# Substitutions in a nanobody against a Cunninghamellaceae SWIM-type domain-containing protein

A helical tyrosine marked the binding site on the target, a SWIM-type domain-containing protein from Cunninghamellaceae, whose sequence here may represent a single domain. The starting nanobody met this tyrosine with all three of its binding loops (CDR1 to CDR3).

Target: MNEQQSESLLNEVLGTIQHSKEMTYDQVRVLHCLLGNTVVEALHLIDTDSVARLECGDQAKRHLYRIQDTVEAPKEKKETQLCFLLPRHCTCGVFLSSVICEQKALVCRHVLAALLFEALQRQQGIITLDEETFAEILYTWNPPTTHRT

Starting nanobody: QVQLQESGGGLVQAGGSLRLSCAASGRSIDDYAMGWFRQAPGKEREFVATIYGFLDYTYYTDSVKGRFTISRDNAKNTVYLQMNSLKPDDTAVYYCAALSRVGGIPRRPESYDYWGQGTQVTVSS

Co-folded model of the target and the binder:
Amino acid sequence: MNEQQSESLLNEVLGTIQHSKEMTYDQVRVLHCLLGNTVVEALHLIDTDSVARLECGDQAKRHLYRIQDTVEAPKEKKETQLCFLLPRHCTCGVFLSSVICEQKALVCRHVLAALLFEALQRQQGIITLDEETFAEILYTWNPPTTHRT
Amino acid sequence: QVQLQESGGGLVQAGGSLRLSCAASGRSIDDYAMGWFRQAPGKEREFVATIYGFLDYTYYTDSVKGRFTISRDNAKNTVYLQMNSLKPDDTAVYYCAALSRVGGIPRRPESYDYWGQGTQVTVSS
Repeated sequence: MNEQQSESLLNEVLGTIQHSKEMTYDQVRVLHCLLGNTVVEALHLIDTDSVARLECGDQAKRHLYRIQDTVEAPKEKKETQLCFLLPRHCTCGVFLSSVICEQKALVCRHVLAALLFEALQRQQGIITLDEETFAEILYTWNPPTTHRT
Repeated sequence: QVQLQESGGGLVQAGGSLRLSCAASGRSIDDYAMGWFRQAPGKEREFVATIYGFLDYTYYTDSVKGRFTISRDNAKNTVYLQMNSLKPDDTAVYYCAALSRVGGIPRRPESYDYWGQGTQVTVSS
């Protein structure tokens, strides 16, 4: 399966999750075949309430995702990442190295957690901010992403 | 078809621990999402925990998070529920269940194809 076919399948599965608002056993099997352990890490982030959607403006048109990484993976530091879904982007070093540079992964665990948060239509973790606070977060929390180990 | 038999229930003081076992036969637990459910007198059967047989993912209902641990031993074809810090509200018949149904949702009891007979857990104050 090439990268374009893999991304299409990911998007199709996310769409079916959004219709049901729950993950079925088969959907987890498909995602695991497609993304490997990244699925387990993303589900852990959701199950530990580590995903927050920060939004502002009318109809919550401006939004981003704050991911408090609680996954205990080897060599992984616990830190906060910011994600966007339009286009898909994350401040973590894995996104830069494996998704962008090496093109070995479709998504990092943080982007996948944000995608699943939206598909599951979670209401816990939505934080409404005023426009000034939201803009400050964008301005100050957009550093270059790296794995500096 | 898989057949499931729970064991390890009993009477325990509040704050105590029990370990439930669910022995599976006929098919490998790798083929299923394995779940624990419980039913207190006068209540509907409720979800407790699930583990996928094919990967290390576990999910718990909120009231047992941090106290209960679901695990598996594929060599023995057995699923466990370690229950710590037991409370009188945990008193129920505990059921093991297996899900292979297309479109099945692990936290919903109607999604599960196979069920054990149940084992009683009673927590006294």

All structures were modelled, and all binding effects were computed from them rather than measured. Numbering is sequential along each chain. Each candidate was made from, and compared with, the best design so far, called the parent sequence.

## Candidate 1

The binder received leucine in place of Phe54 (CDR2) and lysine in place of Ile105 (CDR3), and the predicted result was severely impaired binding. Phe54 had rested against target Tyr25 and Arg29, and Ile105 against target Glu22. The variant could not be placed reliably, leaving the cause unresolved.

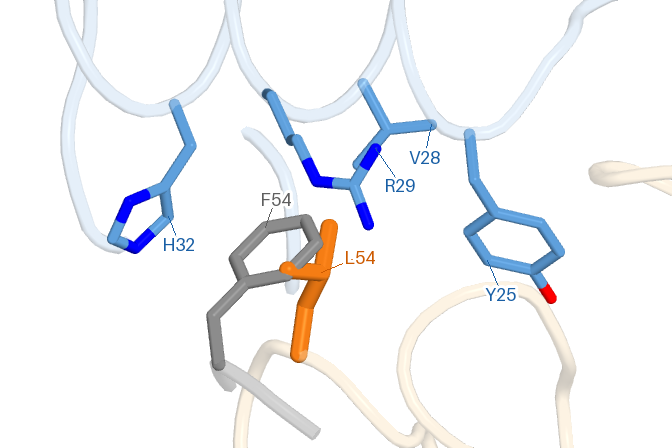
Leucine (orange) in place of binder Phe54 (gray), with target Tyr25, Val28, Arg29 and His32 (blue). The close-ups each come from a single predicted structure, whose polar contacts are dashed; the discussion ignores those that don't recur across predictions.

## Candidate 2

With arginine in place of Tyr52 (CDR2), the variant was predicted to bind about as well as the parent sequence. The tyrosine had lain against target Tyr25 and Val28. In a shifted pose, arginine hydrogen-bonded to Tyr25 and formed a salt bridge with target Asp47. Binder Tyr57 lost its own bond to Asp47, so gains and losses may have cancelled.

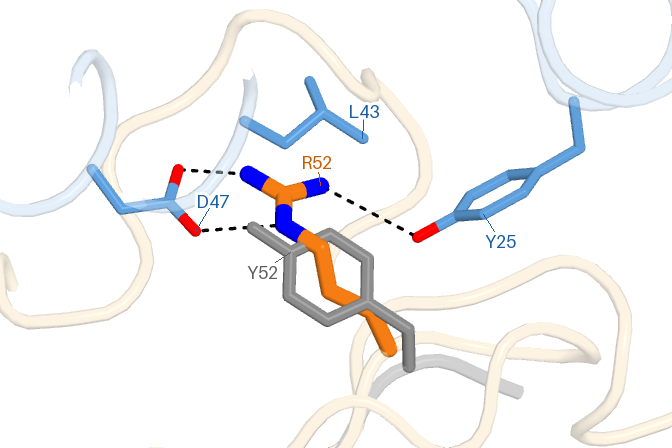
Arginine in place of Tyr52, with the old binder overlaid on the new pose, near target Tyr25, Leu43 and Asp47.

## Candidate 3

On this prediction, arginine in place of Tyr59 (CDR2) would make little difference to binding. Packing against target Asp47 gave way to salt bridges with both Asp47 and target Glu22. Exposed charges pay to shed water, which may have offset the attraction.

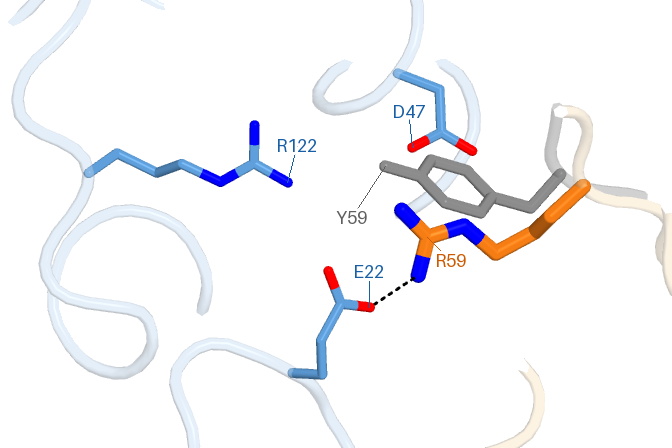
Arginine in place of Tyr59, near target Glu22, Asp47 and Arg122.

## Candidate 4

With asparagine in place of Tyr32 (CDR1) and valine in place of Tyr59, the modelled grip loosened. Tyr32 had only grazed target Tyr25, while Tyr59 had leaned on target Asp47. Both side chains became smaller, but no dependable pose showed which mattered.

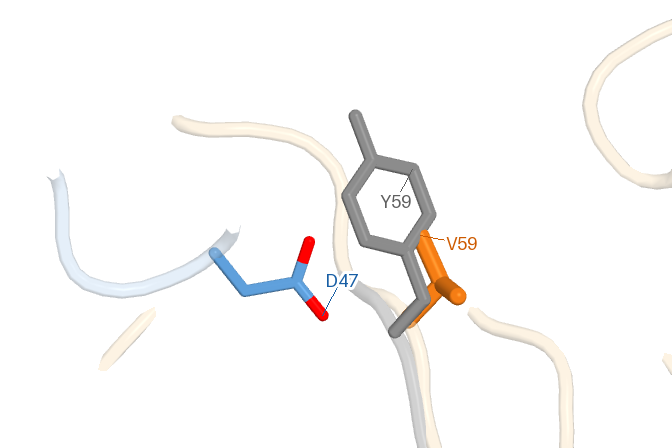
Valine in place of Tyr59, overlaid on the earlier pose, near target Asp47.

## Candidate 5

CDR2 received serine in place of Phe54 and isoleucine in place of Leu55, and predicted binding was greatly enhanced. Ser54 still touched target Arg29 but no longer Tyr25, while Ile55 kept contact with target His32 and added Val28.

The pose shifted. Binder Tyr52 took over from Tyr57 in hydrogen-bonding to target Asp47, and the backbone of binder Ala33 bonded to target Tyr25. A small side chain beside a branched one may have let the loop seat better, although neither was tested alone. This became the parent sequence.

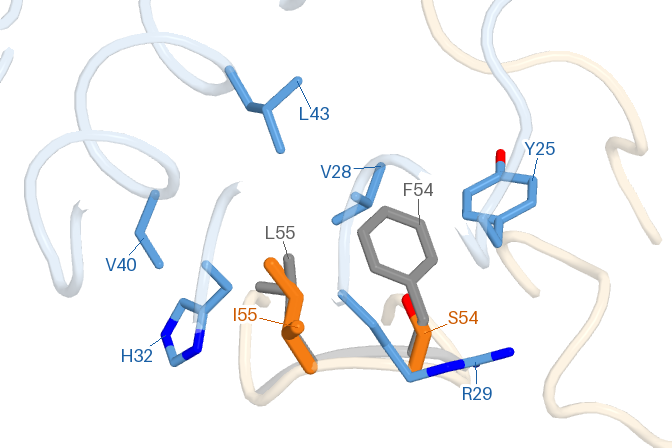
Serine and isoleucine in place of Phe54 and Leu55, with the old binder overlaid on the new pose, near target Tyr25, Val28, Arg29 and His32.

## Candidate 6

The variant with arginine in place of Tyr52 and serine in place of Leu99 (CDR3) was predicted to be a far weaker binder. Tyr52 had touched target Tyr25 and Leu43 while bonding to Asp47, and the Leu99 backbone had bonded to target Tyr25. No reliable pose emerged. Arginine had been tolerated in candidate 2, so the changed parent sequence, the serine or both could have been responsible.

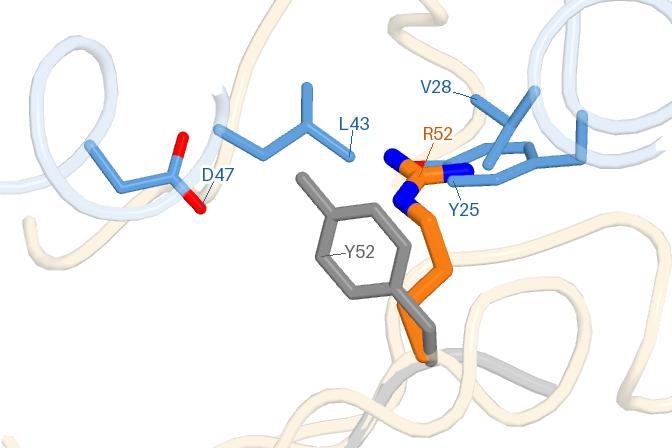
Arginine in place of Tyr52, overlaid on the earlier pose, near target Tyr25, Val28, Leu43 and Asp47.

## Candidate 7

On this prediction, serine in place of Asp30 and tryptophan in place of Tyr32, both in CDR1, would make binding much weaker. Both original residues had only skimmed target Tyr25, and Asp30 also target Arg29. The variant's position was uncertain, and such light contacts did not explain the loss.

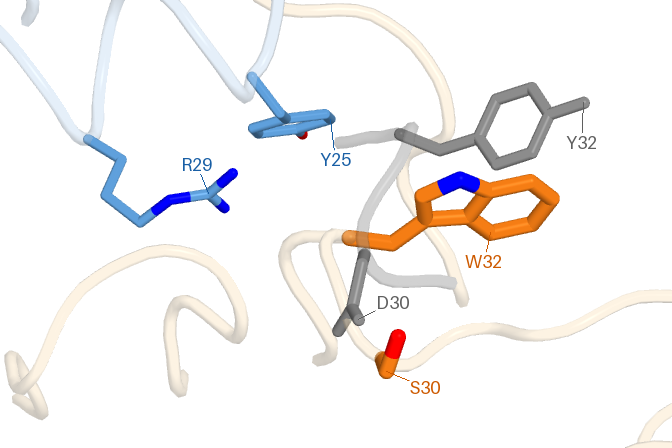
Serine and tryptophan in place of Asp30 and Tyr32, near target Tyr25 and Arg29.

## Candidate 8

With methionine in place of Tyr52, the predicted grip loosened sharply. Methionine preserved the packing against target Tyr25 and Leu43 but could not supply the hydrogen bond to Asp47. Binder Tyr57 also lost its bond to target His44. Since arginine had reached Asp47 when it was tolerated, this position probably needed a polar group for that carboxylate.

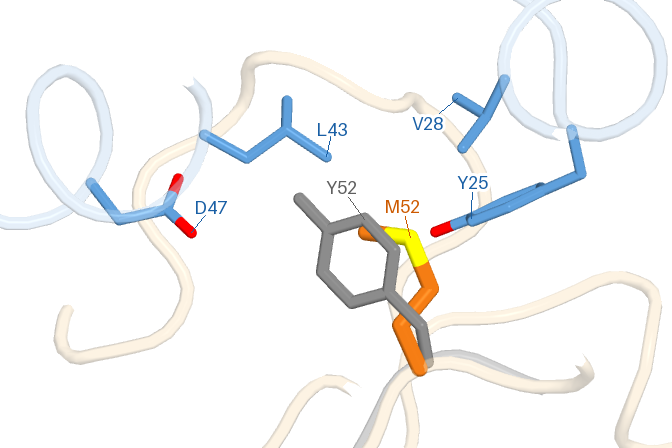
Methionine in place of Tyr52, near target Tyr25, Val28, Leu43 and Asp47.

## Candidate 9

CDR3 received isoleucine in place of Pro106 and tyrosine in place of Arg108, with no net effect on predicted binding. Isoleucine sat against target Asp47, as proline had. Arginine's salt bridge to target Asp49 and hydrogen bond to target Gln124 gave way to a faint contact with Asp49. Either those bonds contributed little or the isoleucine compensated.

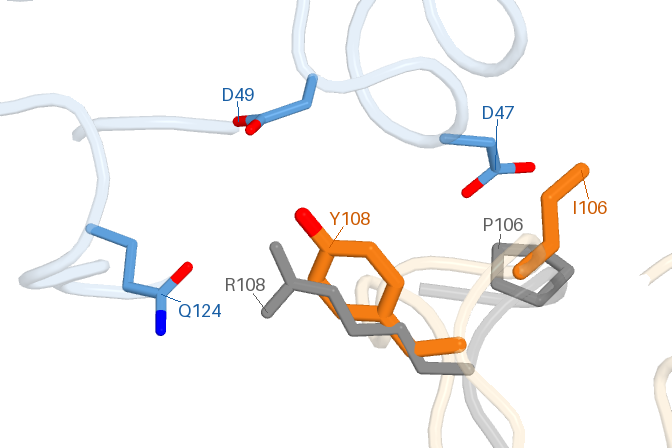
Isoleucine and tyrosine in place of Pro106 and Arg108, near target Asp47, Asp49 and Gln124.

## Candidate 10

The variant with isoleucine in place of both Leu99 and Pro106 was predicted to be a stronger binder. Position 99 kept its backbone bond to target Tyr25, Ile106 added a backbone-to-backbone hydrogen bond with target Asp47, and binder Arg101 reached target Glu22. Unlike proline, isoleucine has an amide hydrogen to donate, which may have helped. However, that bond had not appeared in candidate 9, and neither substitution was isolated. Both entered the parent sequence.

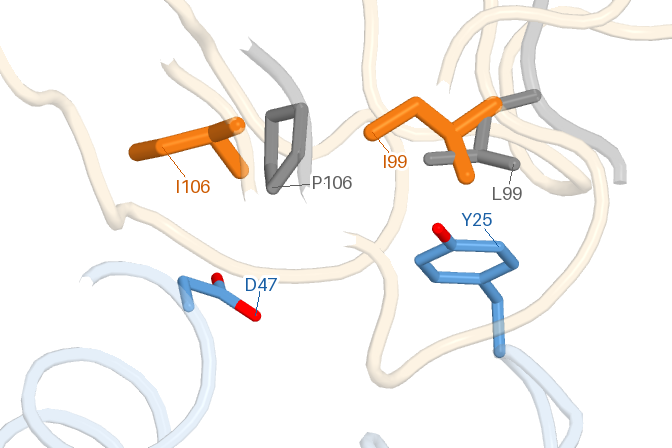
Isoleucine in place of Leu99 and Pro106, near target Tyr25 and Asp47.

## Candidate 11

On this prediction, valine in place of Asp31 (CDR1) and tyrosine in place of Gly103 (CDR3) would weaken binding. Valine removed a like charge near target Asp26, and position 103, previously in only slight contact, gained a backbone bond to target Arg122. However, binder Ala33 lost its bond to target Tyr25, and Tyr57 replaced Tyr52 as the binder's partner for target Asp47. This partial reversal of the candidate 5 arrangement may have outweighed the gains.

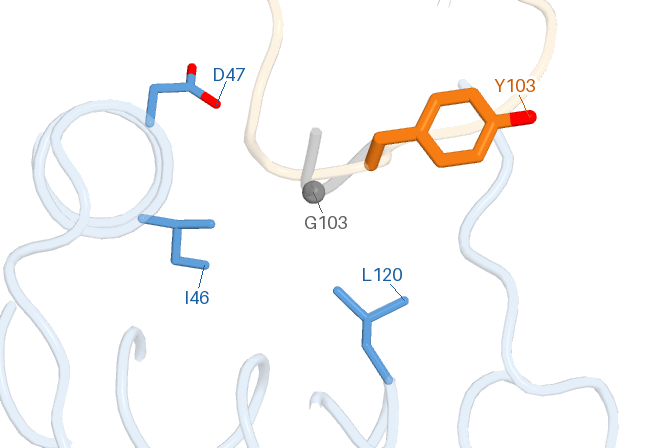
Tyrosine in place of Gly103, near target Ile46, Asp47 and Leu120.

## Candidate 12

With phenylalanine in place of Tyr57 (CDR2), the modelled grip loosened greatly. The tyrosine had lain against target Val40 and His44 and hydrogen-bonded to the latter. Only a hydroxyl was removed, but without a trustworthy pose the decline could not be attributed to that bond.

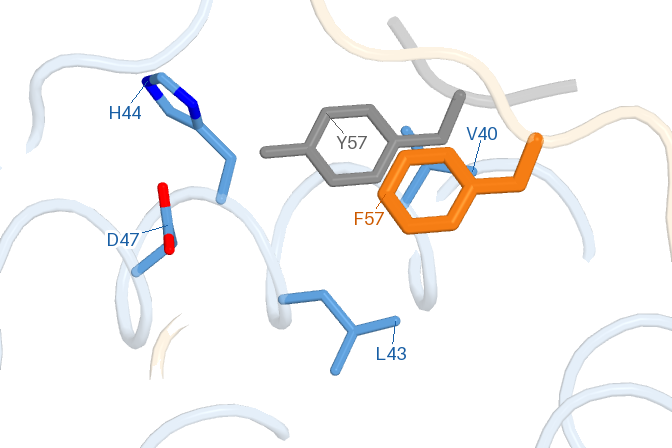
Phenylalanine in place of Tyr57, near target Val40, Leu43, His44 and Asp47.

## Candidate 13

CDR2 received valine in place of Asp56, and predicted binding was severely impaired. Either residue made only marginal contact with target Val40. Elsewhere, binder Tyr52 lost contact with target Val28, and binder Arg108 its bond to target Gln124. The effect was probably indirect, perhaps through loop shape.

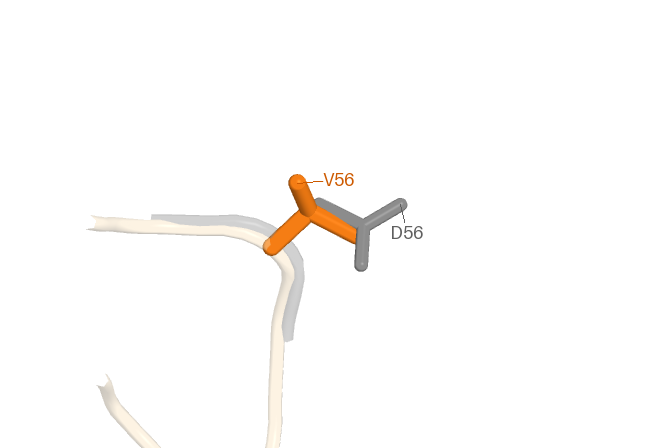
Valine in place of Asp56, with no target residue close enough to be drawn.

## Candidate 14

The variant with methionine in place of Tyr32 and leucine in place of Gly103 was predicted to be a much weaker binder. Position 32 still only brushed target Tyr25, and leucine kept just the faint contact with target Arg122. Hydrogen bonds from binder Tyr52 to target Asp47 and binder Tyr57 to target His44 disappeared. As in candidate 11, a bulky residue at 103 accompanied the loss of the Tyr52 bond, suggesting a need for glycine's size or flexibility, though neither case isolated it.

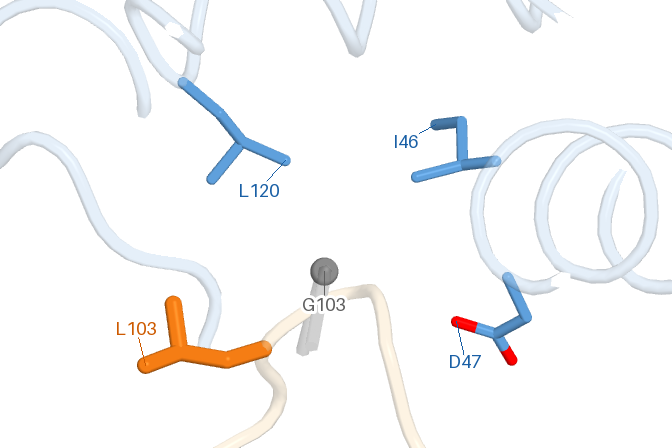
Leucine in place of Gly103, near target Ile46, Asp47 and Leu120.

## Candidate 15

On this prediction, serine in place of Tyr57 and tyrosine in place of Ser100 (CDR3) would make binding far weaker. Serine removed the ring that had covered target Val40 and His44, while tyrosine added bulk where Ser100 had scarcely reached target Tyr25. No reliable pose distinguished these effects.

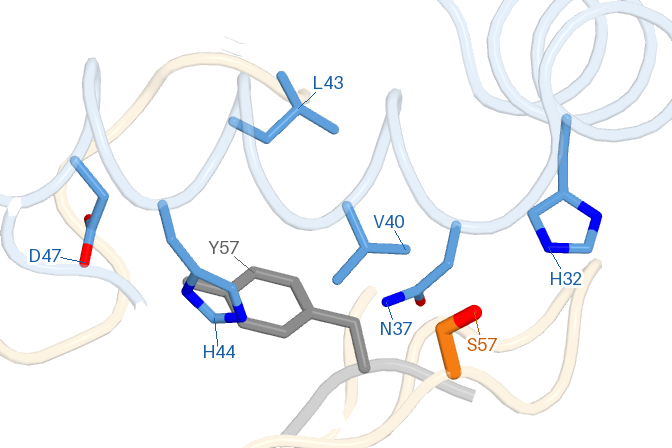
Serine in place of Tyr57, near target Val40, Leu43, His44 and Asp47.

## Candidate 16

With leucine in place of Tyr57, the predicted grip tightened. Leucine kept contact with target Val40 but gave up His44. Binder Tyr59 gained packing and a hydrogen bond with target Asp47, although some contacts with target Val28 and Thr48 were lost. The His44 bond was therefore dispensable, and its loss alone could not explain candidate 12. A compact hydrophobic side chain may have suited Val40 while leaving room for Tyr59. The substitution was retained.

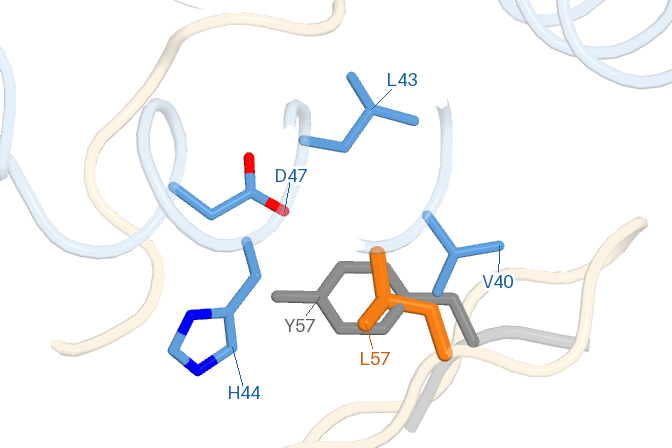
Leucine in place of Tyr57, near target Val40, Leu43, His44 and Asp47.

## Final design and site preferences

Candidate 16 was the best overall, carrying Ser54, Ile55, Leu57, Ile99 and Ile106. Its interface was modelled with confidence, and it was predicted to bind far better than the starting nanobody.

Final nanobody: QVQLQESGGGLVQAGGSLRLSCAASGRSIDDYAMGWFRQAPGKEREFVATIYGSIDLTYYTDSVKGRFTISRDNAKNTVYLQMNSLKPDDTAVYYCAAISRVGGIIRRPESYDYWGQGTQVTVSS

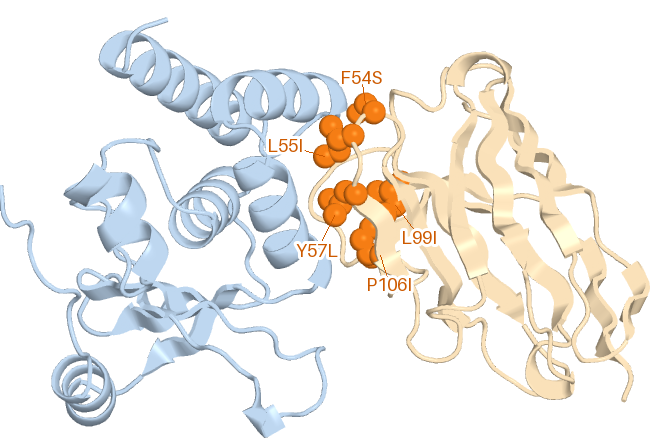
The final complex, with the target pale blue, the binder pale orange and side chains differing from the start as orange spheres.

The predictions favored an interface built around target Tyr25 and Asp47. Binder Ala33, Tyr52 and Val102 lay against Tyr25, while Asp47 formed hydrogen bonds with binder Tyr52, Tyr59 and the Ile106 backbone. Position 52 appeared to need both packing and a polar tip.

In CDR2, they favored a small residue at 54 paired with isoleucine at 55, facing target Val28, Arg29 and His32, and leucine at 57 against target Val40. In CDR3, they favored isoleucines at 99 and 106 together. Binder Asp31, Arg101 and Arg108 formed salt bridges with target Arg29, Glu22 and Asp49, respectively, but introducing arginine at 52 or 59 brought no predicted gain.

The predictions argued against methionine at 52, valine at 56 and phenylalanine at 57. Replacing binder Tyr32 or enlarging Gly103 also fared poorly, though only alongside other substitutions. Light contact with the target did not make a position safe to change.